The target is archaeal translation initiation factor 1A 1.

Target sequence: MTLADLKKPTSRATPSTEETFTRVRTPRRENNEILATVESLLGANRLRLRCMDGVVRMGRIPGSMKKKTWIREGDVVIVVPWEFQNEKADVIWKYTRPQVDWLERKGYLKG

Starting nanobody, numbered sequentially along the chain: QVQLQESGGGLVQAGGSLRLSCAVSGITFSIAFMYWYRQAPGKQRELVAIIGINGQIIYADSAKGRFTISRDNTKNTVYLQMDNLKPEDTAVYYCNAWLFIRSYWGQGTQVTVSS

Modelled complex:
């Protein structure tokens, strides 16, 4: 989005675009969602994750997400720990770099 | 500024023991993931052990049963107790801290195990 786009009387799509840029998904506590960073790729859609609750977990990329998302070391993700195997988690969301910057500015990545 | 300072390396005979320490300053140690890595000449750096914020411990297969990682949050220090050392444990050992998306490394300490 350029400054020129902001100055023009444009369609309603422009307001939707700005709302998308200002609305970064955050972990939902009620769904047991946790922020994590991808430490390493372990093959076979498995990851080692540094989770913000202090636990290192083995992550899984579900098939529904595998076709849509390319996950790399250093990415910030949302994960959900498995109900009966807390050392494992499913990845449910991957952030873009601008979204990670937003998370950092808002204190979600505070050490 | 962040500093990680390893100590406790040296020369030891096979079967001996060493205790490595890594003193950490400049970050909130109690919320950092702590790692030990090692790198032998001509080889890639390899993980030795992880200790998480809540004390969760993960060892590489090469370290299981012989090495013990621990942390002391009152001294901002992580330790690696290495027992029954073998010549193949000879390497530079590195302390590594992760504070969410940020990573910090020490300069390393040499461990040499003679036959």
């Amino acid at each position: 989005m350029t400054l020129a786009d902001l100055k023009k009387p444009t369609s309603r799509a422009t307001p939707s675009t700005e709302e998308t840029f200002t609305r970064v998904r955050t972990p939902r506590r009620e769904n047991n969602e946790i922020l994590a960073t991808v430490e390493s790729l372990l093959g076979a859609n498995r990851l080692r994750l540094r989770c913000m609750d202090g636990v290192v977990r083995m992550g899984r990329i579900p098939g529904s997400m595998k076709k849509k998302t390319w996950i790399r070391e250093g990415d910030v993700v949302i994960v959900v720990p498995w109900e009966f195997q807390n050392e494992k988690a499913d990845v449910i969301w991957k952030y873009t770099r601008p979204q990670v910057d937003w998370l950092e500015r808002k204190g979600y990545l505070k050490g | 500024q962040v500093q990680l300072q390893e100590s406790g390396g040296g020369l030891v005979q096979a079967g001996g023991s060493l205790r490595l320490s890594c003193a950490v300053s400049g970050i909130t140690f109690s919320i950092a993931f702590m790692y030990w890595y090692r790198q032998a000449p001509g080889k890639q750096r390899e993980l030795v052990a992880i200790i998480g914020i809540n004390g969760q411990i993960i060892y590489a297969d090469s370290a299981k049963g012989r090495f013990t990682i621990s942390r002391d949050n009152t001294k901002n220090t992580v330790y690696l107790q290495m027992d029954n050392l073998k010549p193949e444990d000879t390497a530079v050992y590195y302390c590594n801290a992760w504070l969410f998306i940020r990573s910090y490394w020490g300069q390393g300490t040499q461990v040499t195990v003679s036959s």

All structures and all effects of sequence changes described here are computed predictions, not measurements.

The first trial makes two changes to the binder, F33E and I101A. Phe33 in CDR1 lies against the target's Arg50, Gly54, Val55 and Val56, while Ile101 in CDR3 touches target Leu109. Predicted affinity is much lower, and the variant cannot be placed reliably. Putting a charge beside two valines while trimming a second hydrophobic contact probably costs too much nonpolar packing.

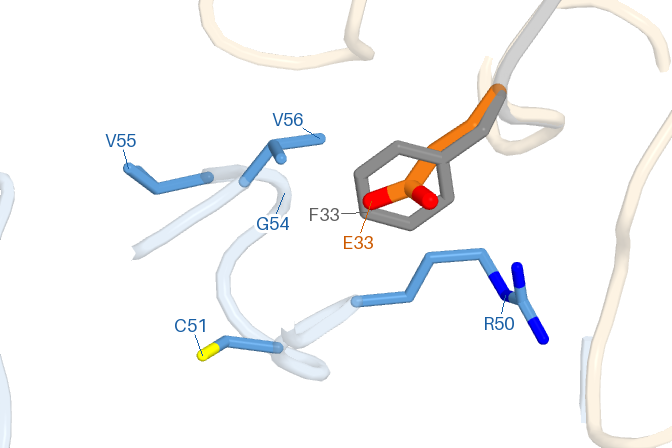
F33E laid onto the earlier pose, with the old side chain gray, the new one orange, and target residues including Arg50 and Val56 blue. Only one of the repeated predictions is pictured each time, with dashes for its possible hydrogen bonds; some don't hold up in repeat predictions, and the text doesn't count them.

The second trial, again from the starting design, pairs W98Y with R102H in CDR3. Trp98 rests on target Arg50, and Arg102 forms a salt bridge with target Glu104. The result is a poorer predicted binder, with an uncertain pose. Tyrosine offers a smaller ring face, and mostly neutral histidine is unlikely to replace the charge pair.

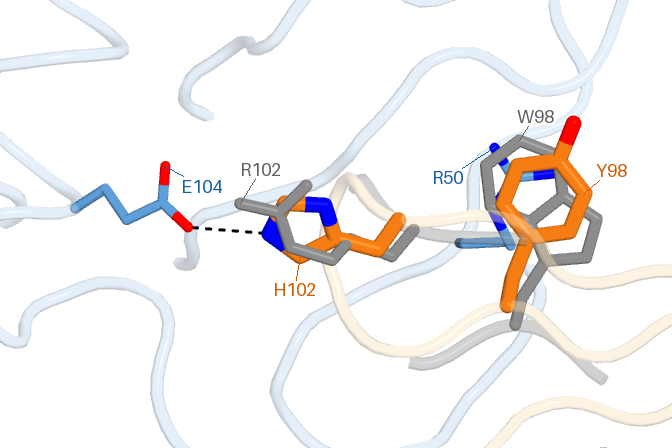
W98Y and R102H beside target Arg50 and Glu104.

Next come F33Y and I53P. Phe33 covers the patch around target Val55, and Ile53 in CDR2 touches target Gly54, sharing a backbone hydrogen bond with it. The modelled interaction gets stronger, making this the best design so far. Tyr33 keeps the packing and adds hydrogen bonds to the backbone of target Cys51 and Val55. Pro53 still touches target Gly54 without the hydrogen bond, and binder Asn54 now packs there too, although binder Tyr35 loses its bond to target Glu39. The added hydroxyl or a stiffer CDR2 could explain the gain.

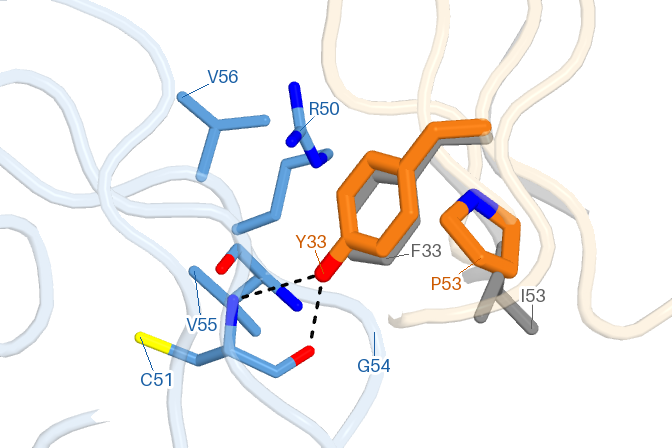
F33Y and I53P with target Cys51, Gly54 and Val55.

On that background, the fourth trial tests N54S, F100L and R102Y. Asn54 bonds to the backbone of target Asp53, and Arg102 pairs with target Glu104. Phe100 occupies a largely hydrophobic patch formed by the target's Leu35, Ala36, Thr37, Met52, Val76 and Leu109. The calculation strongly disfavors the variant and finds no dependable pose. Lost charge and reduced packing may both contribute.

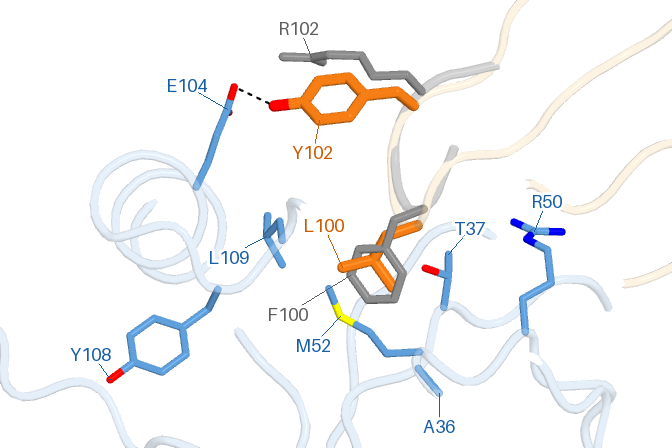
F100L and R102Y near target Met52, Glu104 and Leu109.

P53F and W98Q replace the proline on target Gly54 and the tryptophan on target Arg50. This pair comes out far behind in the prediction, with no clear binding geometry. Glutamine lacks the aromatic face that suits an arginine, and phenylalanine may be too bulky so near the target's backbone.

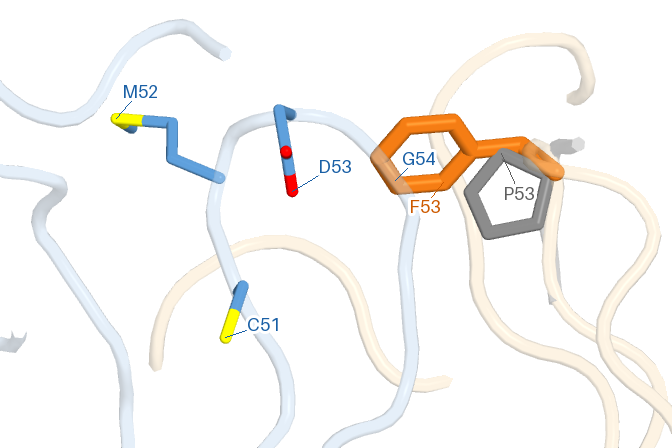
P53F laid onto the earlier pose, near target Asp53 and Gly54.

The sixth trial combines Y33F, Y35L and F100P. Tyr33 bonds to the target's backbone, Tyr35 touches target Glu39 and bonds to target Arg50, and Phe100 fills the hydrophobic patch. Predicted affinity falls sharply, and the pose is unresolved. The starting design already accommodates Phe33, so suspicion falls on losing the Tyr35 hydroxyl or constraining CDR3 with proline.

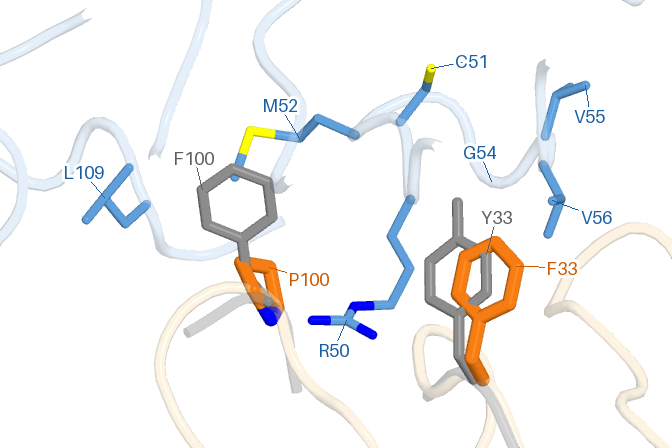
Y33F and F100P laid onto the earlier pose, with target Arg50, Met52 and Leu109.

Y33W with Y35L alters the same two tyrosines, both of which contact target Arg50. This is a much poorer predicted binder, without a trustworthy placement. Leucine's side chain cannot hydrogen-bond to the arginine, and tryptophan may fit badly where a single ring sat.

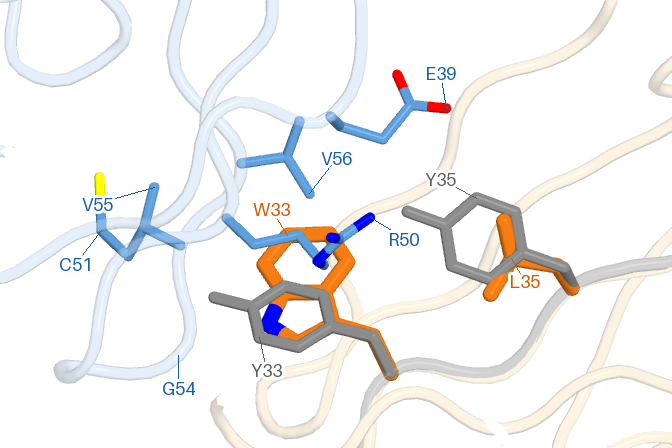
Y33W and Y35L laid onto the earlier pose, with target Glu39, Arg50 and Val56.

The eighth trial joins Y33W to I31T. Tyr33 lies across target Arg50 and the nearby valines, whereas Ile31 only grazes target Lys110 and Gly111. The modelled interaction gets far weaker, and no convincing pose emerges. Because binder Tyr35 is intact and Ile31 makes so little contact, tryptophan is the likelier cause, though it is not tested alone.

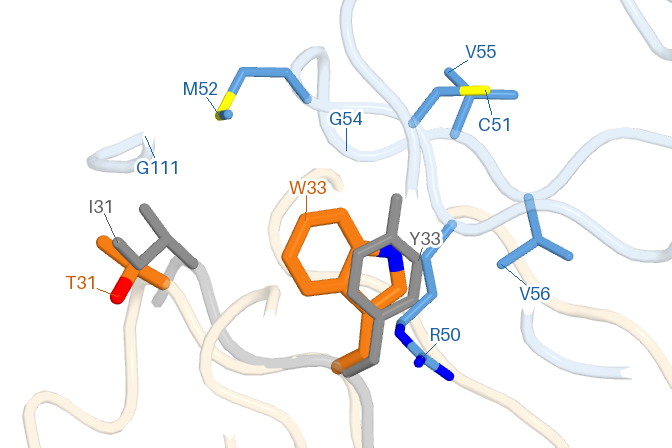
Y33W and I31T near target Arg50, Val56 and Gly111.

Y33F and M100 enter together in the ninth trial, the latter through F100M. Tyr33 bonds to the backbone of target Cys51 and Val55, and Phe100 sits in the patch around target Met52. The calculation favors the pair, which becomes the best design so far. Phe33 gives up those bonds but stays on target Arg50, Gly54 and Val56. Met100 touches the target's Leu35, Ala36, Met52 and Leu109, and its backbone gains a hydrogen bond to target Thr37. A flexible side chain may let CDR3 settle into this bond. Evidently the hydroxyl at binder position 33 is dispensable here.

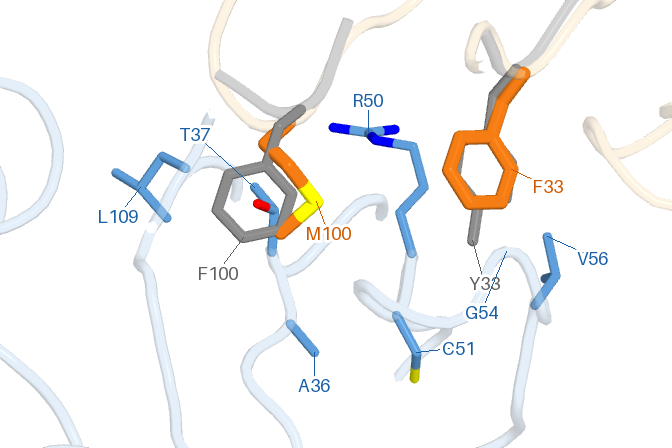
F100M and Y33F with target Thr37, Arg50, Val56 and Leu109.

The tenth trial applies I31V, F33D and P53A to this design. Ile31 contacts target Gly111, Phe33 covers target Arg50 and Val56, and Pro53 meets target Gly54. Predicted affinity is far lower, and the binder has no reliable position. As with glutamate earlier, an acid seems a poor substitute for the ring, even with an arginine nearby.

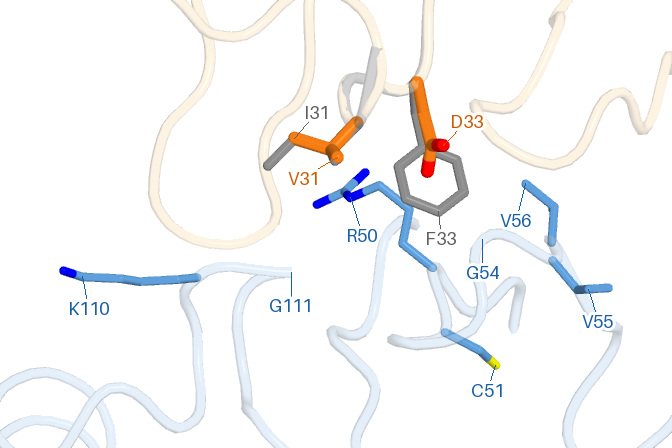
F33D and I31V laid onto the earlier pose, near target Arg50, Val56 and Gly111.

Y35D and P53T follow. Tyr35 at this stage hydrogen-bonds to both Glu39 and Arg50 of the target, while Pro53 rests on target Gly54. The variant finishes far behind in the prediction. Asp35 forms a salt bridge with target Arg50, and binder Tyr37 picks up target Glu39, but Thr53 hardly reaches the glycine. The new charge pair apparently cannot repay the lost packing, and aspartate may also repel the glutamate.

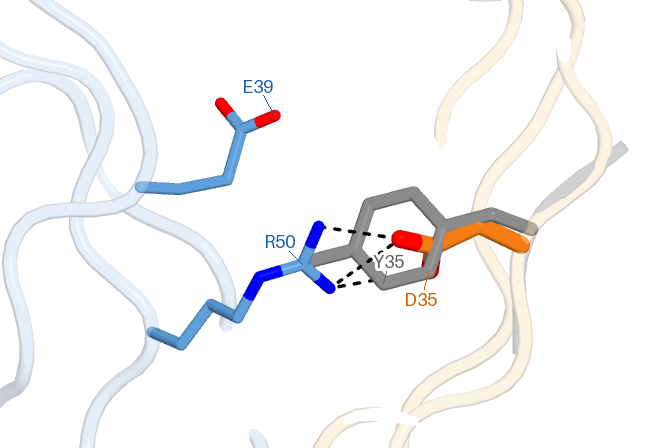
Y35D with target Glu39 and Arg50.

The twelfth trial makes F33Y, M100F and R102N. Phe33 lies on target Arg50, Met100 bonds through its backbone to target Thr37, and Arg102 pairs with target Glu104. The modelled interaction weakens greatly, leaving no credible pose. This sequence differs from the well-placed design of the third trial only by R102N, which points to the salt bridge as an important anchor.

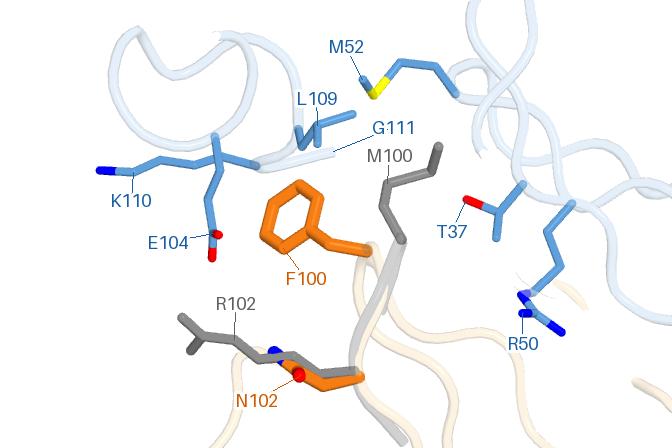
M100F and R102N laid onto the earlier pose, with target Thr37, Met52 and Glu104.

Q56R and R102H change Gln56, which touches target Val56 and bonds to its backbone, and the arginine paired with target Glu104. The combination is heavily disfavored by the calculation. Arg56 keeps the backbone bond and reaches target Val55 and Glu87. His102 makes only a hydrogen bond to target Glu104, and binder Ile101 loses contact with that residue. The missing salt bridge is again a plausible cause.

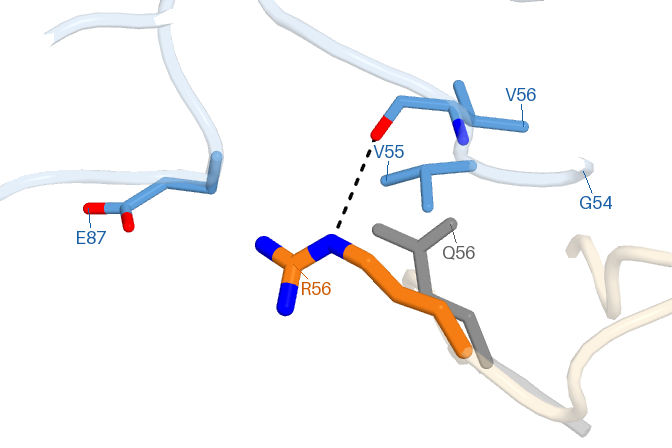
Q56R near target Val55, Val56 and Glu87.

The fourteenth trial introduces I50Q, P53V and W98Y. Binder Ile50 skims the target's Glu39, Arg48 and Val56, Pro53 touches target Gly54, and Trp98 lies on target Arg50. Predicted affinity drops steeply. Gln50 remains marginal, while Val53 restores the backbone bond to the glycine. Tyr98 hydrogen-bonds to target Arg50, but binder Tyr35 loses its own bond there, so the new bonds may come at the expense of a better arrangement around the arginine.

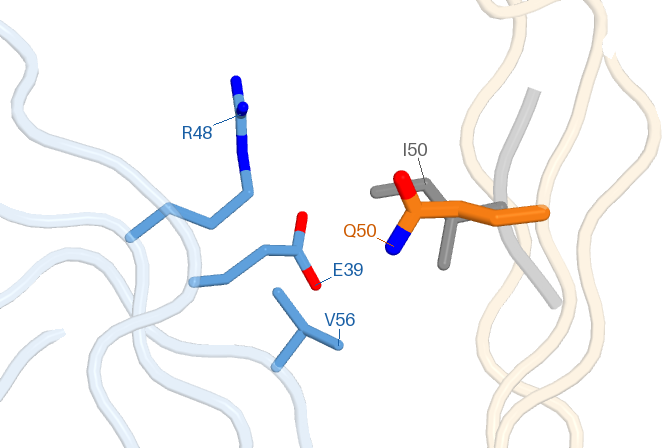
I50Q beside target Glu39, Arg48 and Val56.

G52A, N54I and I57K all fall in CDR2. Gly52 and Ile57 have no consistent target contact, and Asn54 now only brushes the target's Asp53, Gly54 and Val55. This is a better predicted binder, and all three changes pass into the best design so far. Ile54 packs against target Gly54 and Val55, Ala52 lightly touches target Gly54 and Val56, and Lys57 makes no lasting contact. Added nonpolar packing is the likeliest explanation, although no change is isolated.

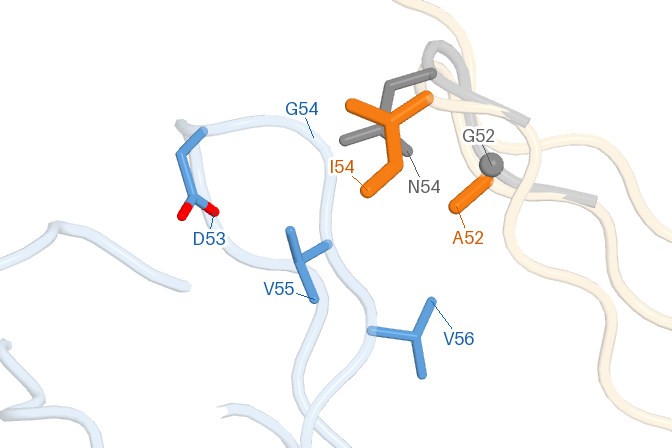
N54I and G52A with target Gly54, Val55 and Val56.

The sixteenth trial tries F33W and R102Y. Phe33 spans the target's Arg50, Gly54, Val55 and Val56, and Arg102 holds target Glu104. The modelled interaction becomes much weaker. Trp33 gains target Cys51 but leaves both valines, and binder Tyr35 loses its bond to target Glu39. Tyr102 touches and hydrogen-bonds to the target's Glu104 without balancing its charge. Either change could account for the decline.

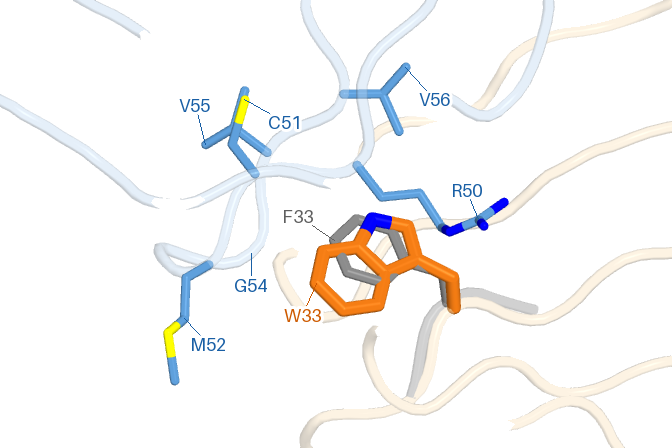
F33W among target Arg50, Cys51, Val55 and Val56.

I58N, W98F and L99R alter residues that touch the target's Val56, Arg50 and Gly111, respectively. The variant trails far behind in the prediction. Asn58 loses its contact, and binder Ile50 comes away from target Arg48. Phe98 keeps target Arg50 and adds target Thr37, while Arg99 stays on the glycine. Thinner hydrophobic cover from CDR2 may matter, but the contacts do not clearly explain so large a loss.

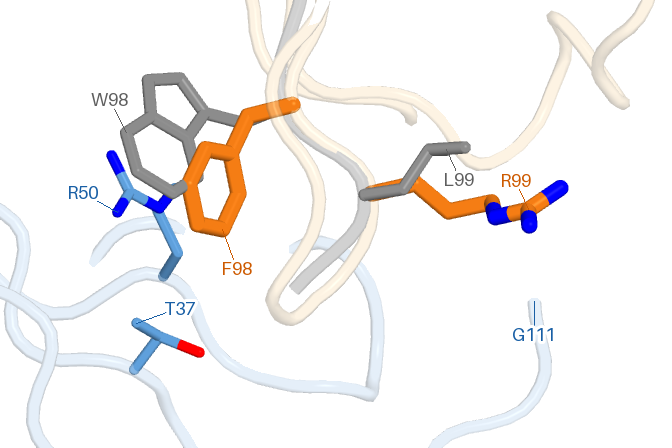
W98F and L99R with target Thr37, Arg50 and Gly111.

The eighteenth trial combines Q56M, M100L and I101R. Gln56 bonds to the backbone of target Val56, Met100 occupies the hydrophobic patch, and Ile101 touches target Glu104 and Leu109. Predicted affinity is much lower, and the binder adopts a different pose. Met56 takes over the patch, Leu100 has no stable contact, and Arg101 bonds to the backbone of target Leu41. The changes seem to undo the original arrangement without supplying an equally good one.

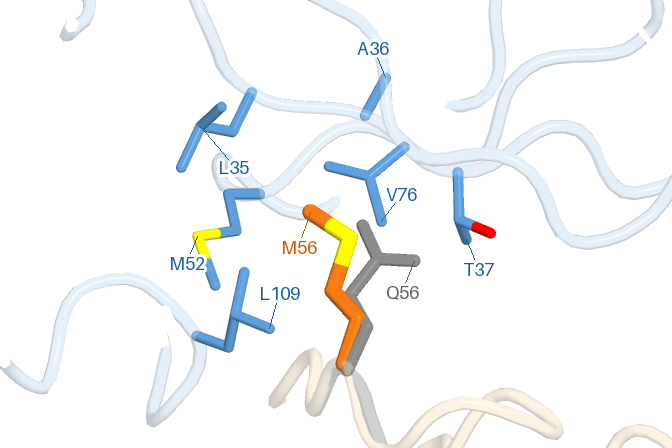
Q56M with the old binder laid onto the new pose, near target Leu35, Met52, Val76 and Leu109.

The best design overall comes from the fifteenth trial. It carries G52A, I53P, N54I, I57K and F100M, and is a far better predicted binder than the start, with a confidently modelled interface.

Final sequence: QVQLQESGGGLVQAGGSLRLSCAVSGITFSIAFMYWYRQAPGKQRELVAIIAPIGQKIYADSAKGRFTISRDNTKNTVYLQMDNLKPEDTAVYYCNAWLMIRSYWGQGTQVTVSS

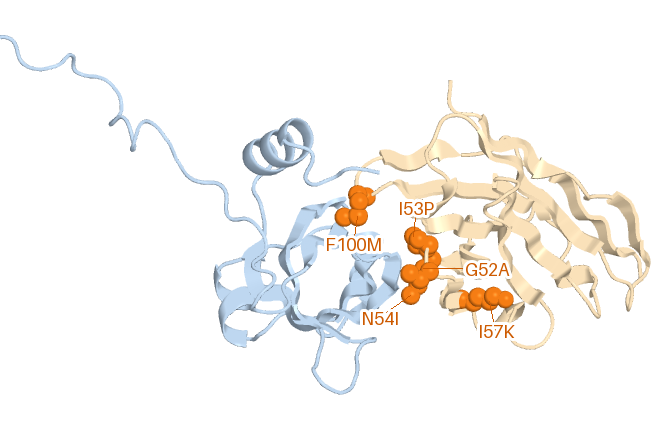
The final complex, with the target pale blue, the binder pale orange and side chains that differ from the start as orange spheres.

Against this target, the predictions favor aromatic side chains around its Arg50: phenylalanine or tyrosine at binder position 33, tryptophan at 98, and a tyrosine at 35 that can also bond to target Glu39. In CDR3 they favor methionine at 100 for the patch around target Met52 and Leu109, nonpolar Ile101 beside it, and Arg102 opposite target Glu104. In CDR2, Pro53, Ile54 and Ile58 give nonpolar cover to the target's Gly54 to Val56 stretch, while binder Gln56 bonds to its backbone.

The clearest thing to avoid is losing the binder's Arg102. Acids or tryptophan at 33, replacements for Tyr35 or Trp98, and leucine or proline at 100 also appear only in disfavored variants, though always alongside other changes. In these predictions, a new hydrogen bond or salt bridge is no guarantee of a gain when it displaces existing contacts.